# Fitting a helical minibinder to an acidic groove

Burying a charged group costs energy, because it must give up its water. That is the problem posed by this site on a putative RNA-binding Zn ribbon-like protein from Actinomycetes, where helices mix glutamates with small nonpolar patches and loops border one end. A binder has to cover the nonpolar surface without stranding the charges.

Target sequence: MSTPQQLAVVADFLNTLDLRSYVRHGRRHHGGDALITPGDLTRWLVEHHLINHRSRAHLNDLELGQELREALRVAMRLRAGDGVPGPDLFEVNGALERLPLRVACDSDGTPGLVPEADGVPGALALVAAAAVRAQWSGSWARLKECAAEDCRWVFYDSSRNGGGRWCSMEACGNRDKIRTYRARQAA

Starting design, a 68-residue minibinder that contacts the site mainly through its first helix: RRRRRLKRRLRRLRFQYRVRKRFLAFLRRKLADSDGENAEEIREVIAVIKKLIKETSEEIEEVKEELQ

Structure prediction before any mutation:
Amino acid sequence: MSTPQQLAVVADFLNTLDLRSYVRHGRRHHGGDALITPGDLTRWLVEHHLINHRSRAHLNDLELGQELREALRVAMRLRAGDGVPGPDLFEVNGALERLPLRVACDSDGTPGLVPEADGVPGALALVAAAAVRAQWSGSWARLKECAAEDCRWVFYDSSRNGGGRWCSMEACGNRDKIRTYRARQAA
Amino acid sequence: RRRRRLKRRLRRLRFQYRVRKRFLAFLRRKLADSDGENAEEIREVIAVIKKLIKETSEEIEEVKEELQ
């Protein structure tokens, strides 16, 4: 799996949770969770080639996936300075401890990260490993949660200096600036 | 040492509680939009998640008392 594919898998995984709740064109967007049943998680993992079609997620696996998803979102907030370092760091590492990885070589002598567990927990560990590889390549810093409180969509910041804060300036950036202005006026 | 372990355990439990509560809220919204076979599967998951939330809440209270 290439580095762009690793980042895409992580972004796709994180965006299985849709927190968008803003109003657009007179309609309120209501978010959702694409991973509602163990079957949903199984299909997602199969579609992303992380498990074979014989593996099945159980409810414990679904919860583990939801915890990994939240942990990685908290990690992005910590990087952005939006979190509390001690308490949030314990949350992230507490979740990651349940998805252990080990070093192993392939048949070409190339060392890599492999999961300790088989099946669905192993596939979830591969998602965590993809985030690690994204960090090693420098691209993790570009994967961001939209700064708009009513959005939080995970996007890739393709800006020149890596300073992008919103998944869309026209939709989310302007809305967030208006909210911030009103908060200052109310103080 | 024991106090630090309890605080870490409490943080873990609160994290689990937050994730489970959010999941339950989405399940309830999905149930309102579902029918037939999908609704029954969602109800089964809701029942399990409610039980886990209760157990987590009880464990949180136990750890909080030990920290006093």
């Amino acid at each position: 799996m290439s580095t762009p594919q690793q980042l895409a898998v992580v972004a796709d995984f994180l965006n299985t949770l849709d927190l968008r709740s803003y109003v657009r064109h007179g309609r309120r967007h209501h978010g959702g969770d694409a991973l509602i049943t163990p079957g949903d998680l199984t299909r997602w993992l199969v579609e992303h080639h992380l498990i074979n079609h014989r593996s099945r997620a159980h409810l414990n696996d679904l919860e583990l996936g939801q915890e990994l998803r939240e942990a990685l979102r908290v990690a992005m907030r910590l990087r952005a300075g939006d979190g509390v370092p001690g308490p949030d760091l314990f949350e992230v590492n507490g979740a990651l401890e349940r998805l252990p990885l080990r070093v192993a070589c392939d048949s070409d002598g190339t060392p890599g990260l492999v999961p300790e567990a088989d099946g669905v927990p192993g596939a979830l560990a591969l998602v965590a490993a993809a985030a690690v590889r994204a960090q090693w390549s420098g691209s993790w810093a570009r994967l961001k949660e939209c700064a708009a409180e009513d959005c939080r969509w995970v996007f890739y910041d393709s800006s020149r200096n890596g300073g992008g804060r919103w998944c869309s300036m026209e939709a989310c950036g302007n809305r967030d600036k208006i909210r911030t202005y009103r908060a200052r006026q109310a103080a | 040492r024991r106090r630090r372990r309890l605080k870490r355990r409490l943080r873990r439990l609160r994290f689990q509680y937050r994730v489970r509560k959010r999941f339950l809220a989405f399940l309830r919204r999905k149930l309102a939009d579902s029918d037939g076979e999908n609704a029954e599967e969602i109800r089964e998951v809701i029942a399990v998640i409610k039980k886990l939330i209760k157990e987590t809440s009880e464990e949180i209270e136990e750890v909080k008392e030990e920290l006093q």

All structures and binding effects here are computed, and none has been tested by experiment. Each mutant is built on the best design so far, the working design, and compared with it.

## The loops and the central glutamates

F26W enlarges a binder ring that rests against the target's Leu17, Gly32 and Asp33. Predicted affinity falls sharply, and the mutant has no reliable docked position. The loops may lack room for tryptophan.

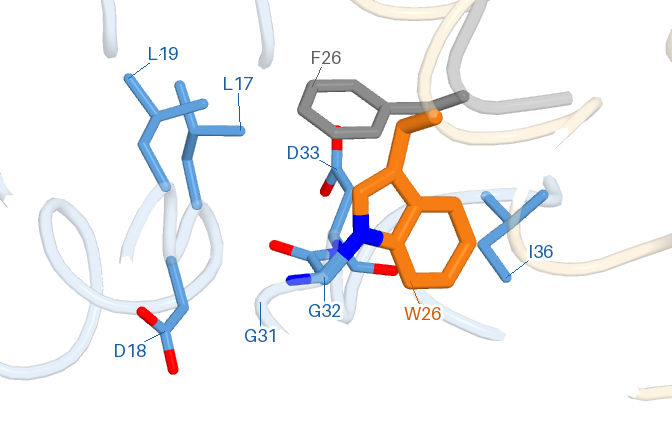
F26W beside target Leu17, Gly32 and Asp33, with the old side chain gray, the new one orange and target residues blue. Here and below, any dashes link polar atoms that lie close in one sampled model; the text follows the consensus of the predictions, so the two can differ.

R22H replaces an arginine that touches target Leu17 and forms a salt bridge with Glu70. It is predicted to be harmful, leaving the binding geometry uncertain. A short, rigid histidine may be unable to reach either partner.

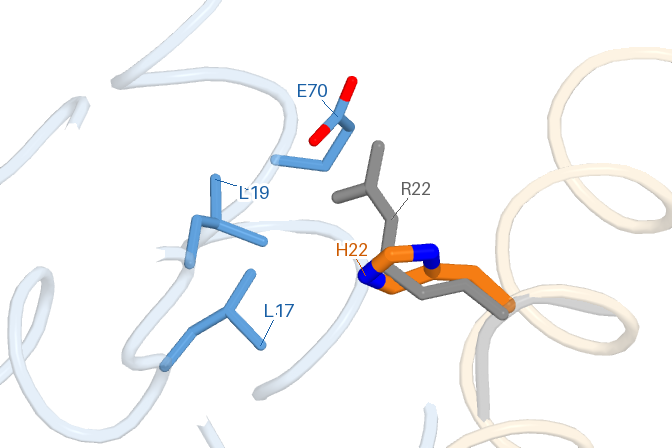
R22H with target Leu17, Leu19 and Glu70.

The binder's Phe15 lies across target Glu67, Glu70, Ala71, Glu91 and Ala95. F15M scores far below the working design and yields no convincing complex. Flexible methionine probably covers this surface less well than a flat ring.

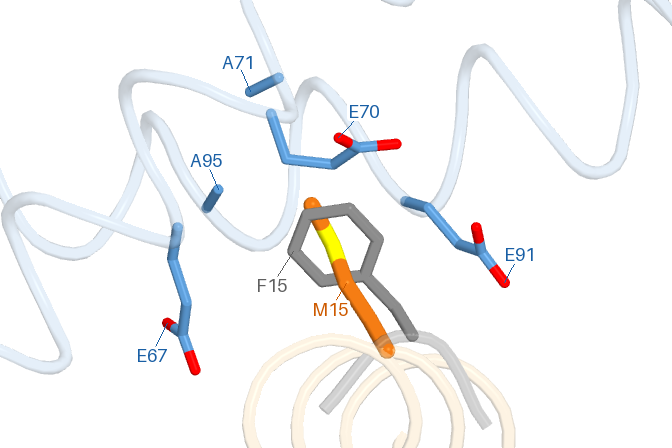
F15M among target Glu67, Glu70, Ala71, Glu91 and Ala95.

## Around Arg98 and Glu63

R12L+R20K+E41K alters three binder residues: Arg12 near the target's like-charged Arg98, Arg20 paired with Glu63, and Glu41 against Thr37. The combination is expected to hurt badly. With no dependable structure, this mutant alone cannot show which mutation is responsible.

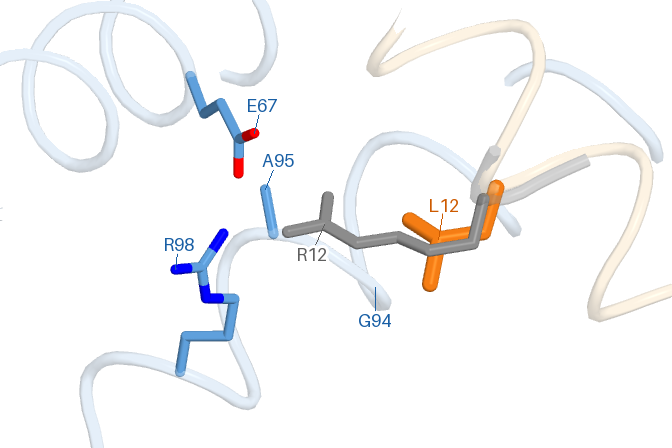
R12L overlaid on the earlier pose, near target Gly94, Ala95 and Arg98.

R12F changes only the arginine facing target Arg98. Predicted affinity rises sharply. The new ring lies on the target's Gly94, Ala95 and Arg98, probably replacing charge repulsion with close packing over small residues. Elsewhere, binder Gln16 gains a hydrogen bond to target Glu67, while binder Arg22 leaves Leu17. R12F joins the working design.

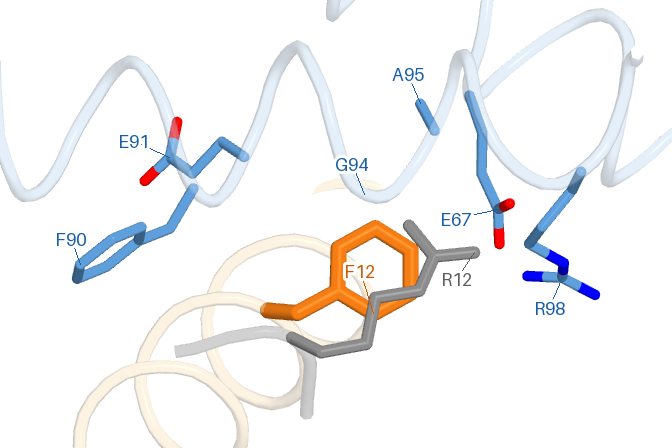
R12F with target Gly94, Ala95 and Arg98.

F12Y+R20A+L52K modifies that ring, removes binder Arg20's bridge to target Glu63, and replaces a leucine that grazes the same glutamate. The mutant scores below the working design. Tyr12 adds hydrogen bonds to target Glu67 and Arg98, Lys52 lies against Glu63, and Ala20 has no lasting contact. The new bonds may not repay their cost in lost water, but the three effects cannot be separated.

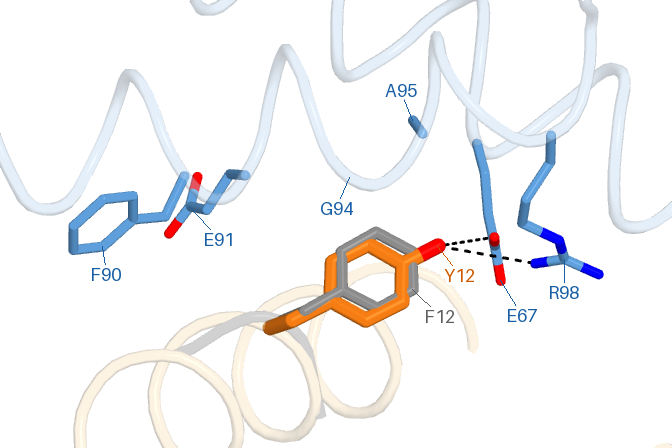
F12Y with target Glu67, Gly94, Ala95 and Arg98.

R20K on its own keeps the positive charge that pairs with target Glu63. It is predicted to be strongly deleterious, with no well-defined docking. Lysine is shorter and makes fewer hydrogen bonds than arginine, though the contacts do not establish the cause. This mutation may also have contributed to the earlier R12L+R20K+E41K result.

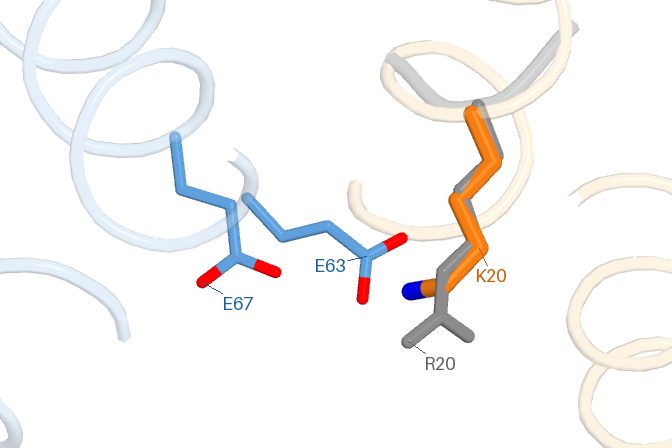
R20K overlaid on the earlier pose, beside target Glu63 and Glu67.

## The Ile36 patch and the edges of the site

F23L shrinks a binder ring nestled against target Ile36, Leu62 and Gln66. Predicted affinity drops steeply, and the binder finds no clear placement. In this arrangement, leucine may leave the patch underfilled.

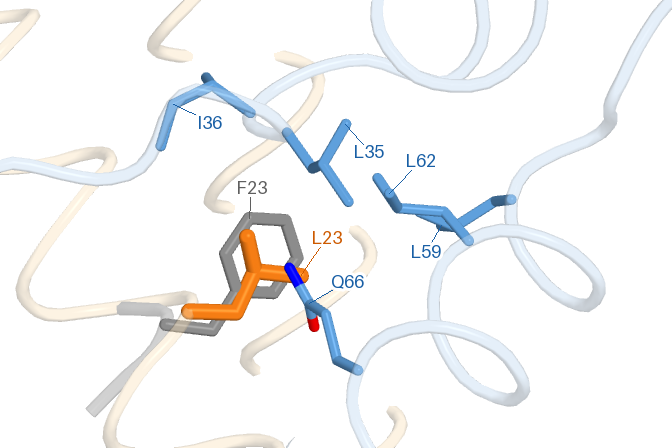
F23L overlaid on the earlier pose, with target Ile36, Leu62 and Gln66.

K7R+R29E+E41H works on the periphery, where binder Lys7 brushes target Phe90, Arg29 hydrogen-bonds to the Gly31 backbone, and Glu41 touches Thr37. It is predicted to be very harmful, and no trustworthy complex emerges. Glutamate cannot donate arginine's hydrogen bond, which is one possible cause.

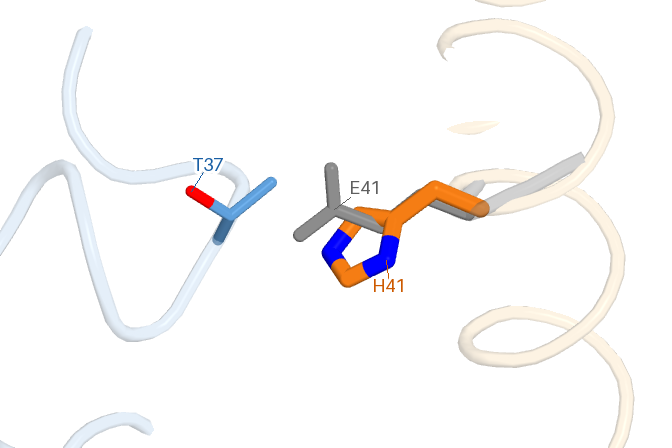
E41H overlaid on the earlier pose, next to target Thr37.

R18Q+F23K+E41I replaces the binder's bridge to target Glu70 and Glu91, its ring on the Ile36 patch, and its glutamate on Thr37. This mutant scores far below the working design, with its docking unresolved. Losing salt bridges and putting a charge on nonpolar surface could both matter.

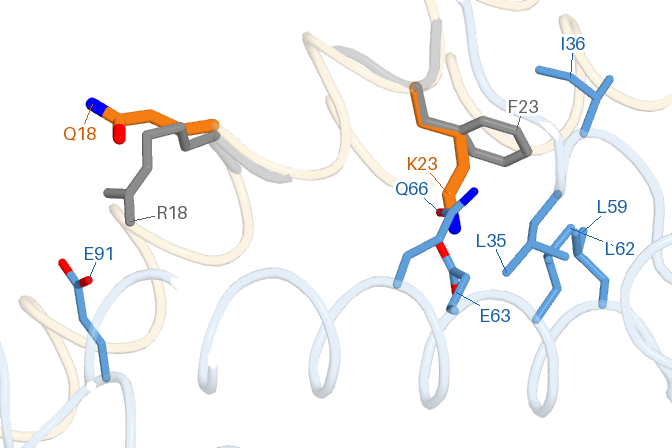
F23K and R18Q overlaid on the earlier pose, with target Ile36, Leu62, Gln66 and Glu91.

In R11H+L27N+I49K, the outgoing Arg11 touches target Pro87 and Phe90 and pairs with Asp88 and Glu91, while Leu27 sits on Ile36 and Ile49 on Leu59. The set is predicted to be beneficial. His11 keeps the Pro87 and Phe90 contacts, Asn27 hydrogen-bonds to the Ile36 backbone, and Lys49 pairs with Glu63 and hydrogen-bonds to Gln66. These polar links may outweigh the lost bridges, though no single mutation can be credited. Binder Phe23 also trades target Ile36 and Leu62 for Leu17. All three mutations are kept.

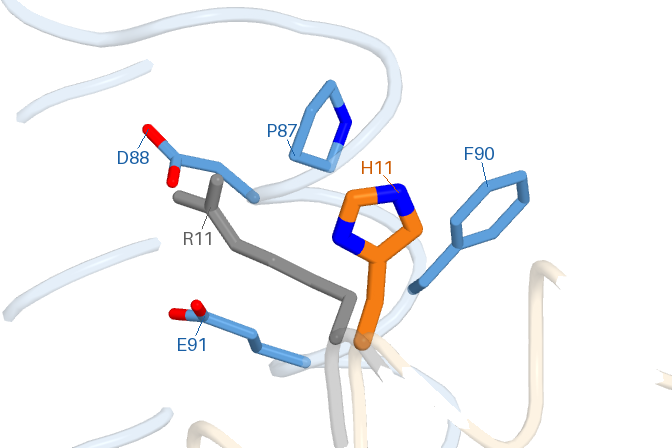
R11H with target Pro87, Asp88, Phe90 and Glu91.

F23L now replaces a ring that touches target Leu17 and Gln66. This time it is predicted to be helpful. Leu23 retains Gln66 and binder Phe26 gains target Leu19, although Asn27's hydrogen bond and some packing on target Leu59 disappear. With the ring already off the Ile36 patch, a smaller residue may let its neighbors settle. The same mutation can thus have opposite effects in different backgrounds, and here it is carried forward.

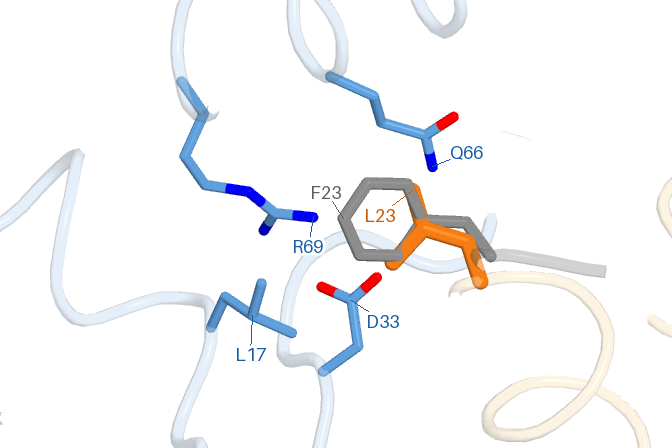
F23L with target Leu17, Asp33, Gln66 and Arg69.

## Along the first helix and across to the second

H11T+F15Y+R22K changes the binder's histidine on target Pro87 and Phe90, its ring among Glu67, Glu70, Ala71 and Glu91, and its bridge to Glu70. Predicted affinity falls a long way. Thr11 keeps only Pro87, Tyr15 just skims Glu70, and Lys22 hardly reaches target Leu19. The tyrosine hydroxyl may fit poorly, but all three positions lose contacts.

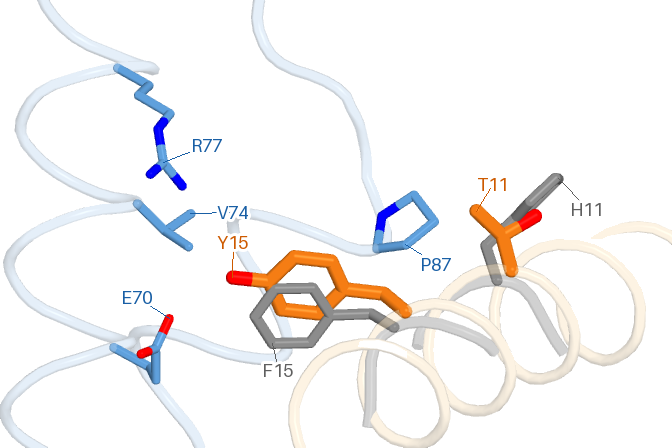
F15Y and H11T, with the old binder overlaid on the new pose, near target Glu70, Val74, Arg77 and Pro87.

E44K reverses the charge of a second-helix residue that only grazes target Leu59. It is predicted to be neutral and is not kept. Lys44 makes no persistent contact, so it probably faces mostly water.

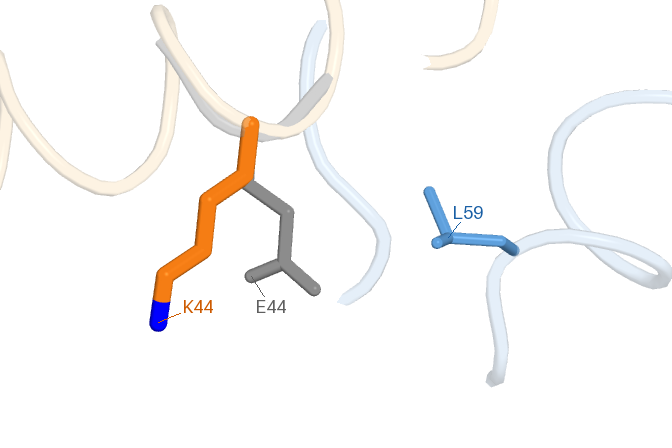
E44K near target Leu59.

H11N+F12K+F26N replaces three binder rings: His11 on target Pro87 and Phe90, Phe12 on Glu91, Gly94, Ala95 and Arg98, and Phe26 against the loops. It is expected to hurt considerably. Asn11 retains Phe90, Lys12 touches Gly94 and pairs with Glu97, and Asn26 makes only glancing contacts. A new salt bridge apparently cannot offset so much lost packing.

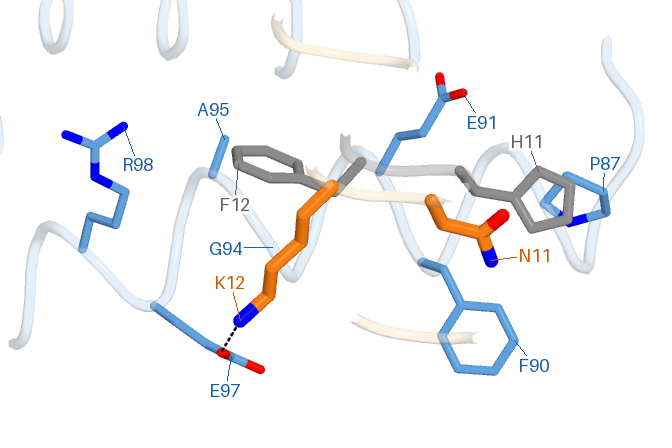
F12K and H11N with target Pro87, Phe90, Gly94, Glu97 and Arg98.

N27Y+E44H+K49R alters light contacts with target Ile36 and Leu59, along with binder Lys49's links to Glu63 and Gln66. The mutant is predicted to be highly deleterious and has no credible bound structure. Crowding by tyrosine or arginine is possible, but there are no contacts to confirm it.

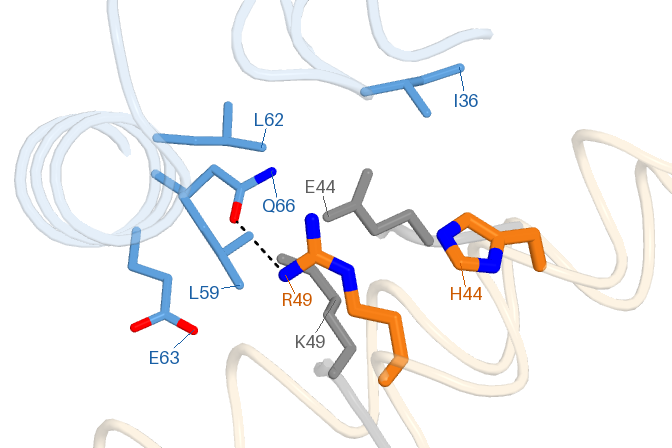
K49R and E44H with target Leu59, Glu63 and Gln66.

R20L+R22M+L52I removes the binder's Arg20 bridges to target Glu63 and Glu67 and its Arg22 bridge to Glu70, and reshapes a leucine lying on Glu63. It is predicted to be harmless but no better, so the working design stands. Leu20 has no stable partner, Met22 packs against target Leu17, Ile52 skims Glu63, and Lys49 loses its salt bridge. Methionine's packing may compensate. These bridges appear dispensable here, so their loss alone is unlikely to explain R20K or R22H.

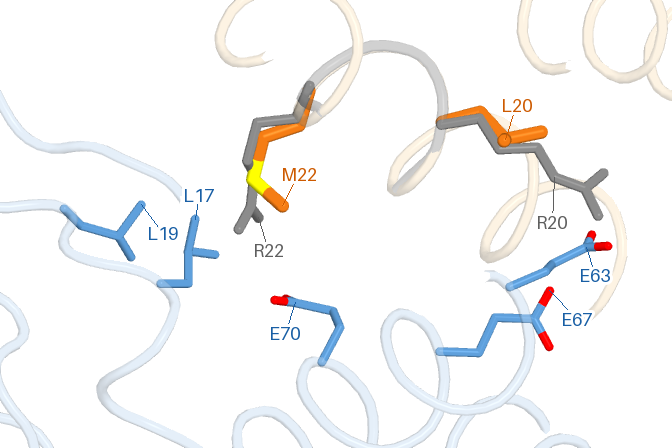
R22M and R20L with target Leu17, Glu63, Glu67 and Glu70.

## What this surface wants

The best design carries R11H+R12F+F23L+L27N+I49K and scores far above the start, with a confidently modeled interface.

Final design: RRRRRLKRRLHFLRFQYRVRKRLLAFNRRKLADSDGENAEEIREVIAVKKKLIKETSEEIEEVKEELQ

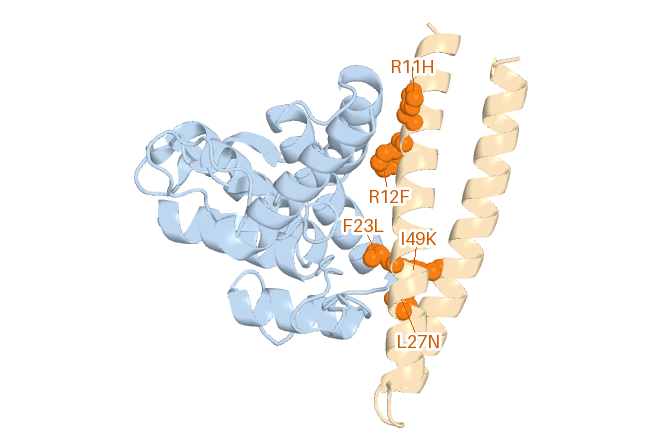
The final complex, with the target pale blue, the binder pale orange and side chains that differ from the start as orange spheres.

The predictions favor phenylalanine at three positions on the binder's first helix: 12 over target Gly94, Ala95 and Arg98, 15 over Ala71 and its surrounding glutamates, and 26 against the loops at Leu17 and Gly32. Position 12 gives the clearest lesson, since replacing its positive charge with a ring brings a large predicted gain by itself.

Around these rings, the models favor keeping binder Arg18 near target Glu91, and combining His11 on Pro87 and Phe90 with Asn27 near Ile36 and Lys49 at Glu63 and Gln66. Position 23 depends on its setting, preferring phenylalanine while it covers the Ile36 patch and leucine once it has shifted. Arginines suit positions 20 and 22, though leucine and methionine are tolerated together alongside L52I, and position 44 accepts either charge.

The predictions argue against tryptophan at 26, methionine at 15, histidine at 22 and lysine at 20. Even on this acidic surface, they discourage trading well-seated rings for polar side chains.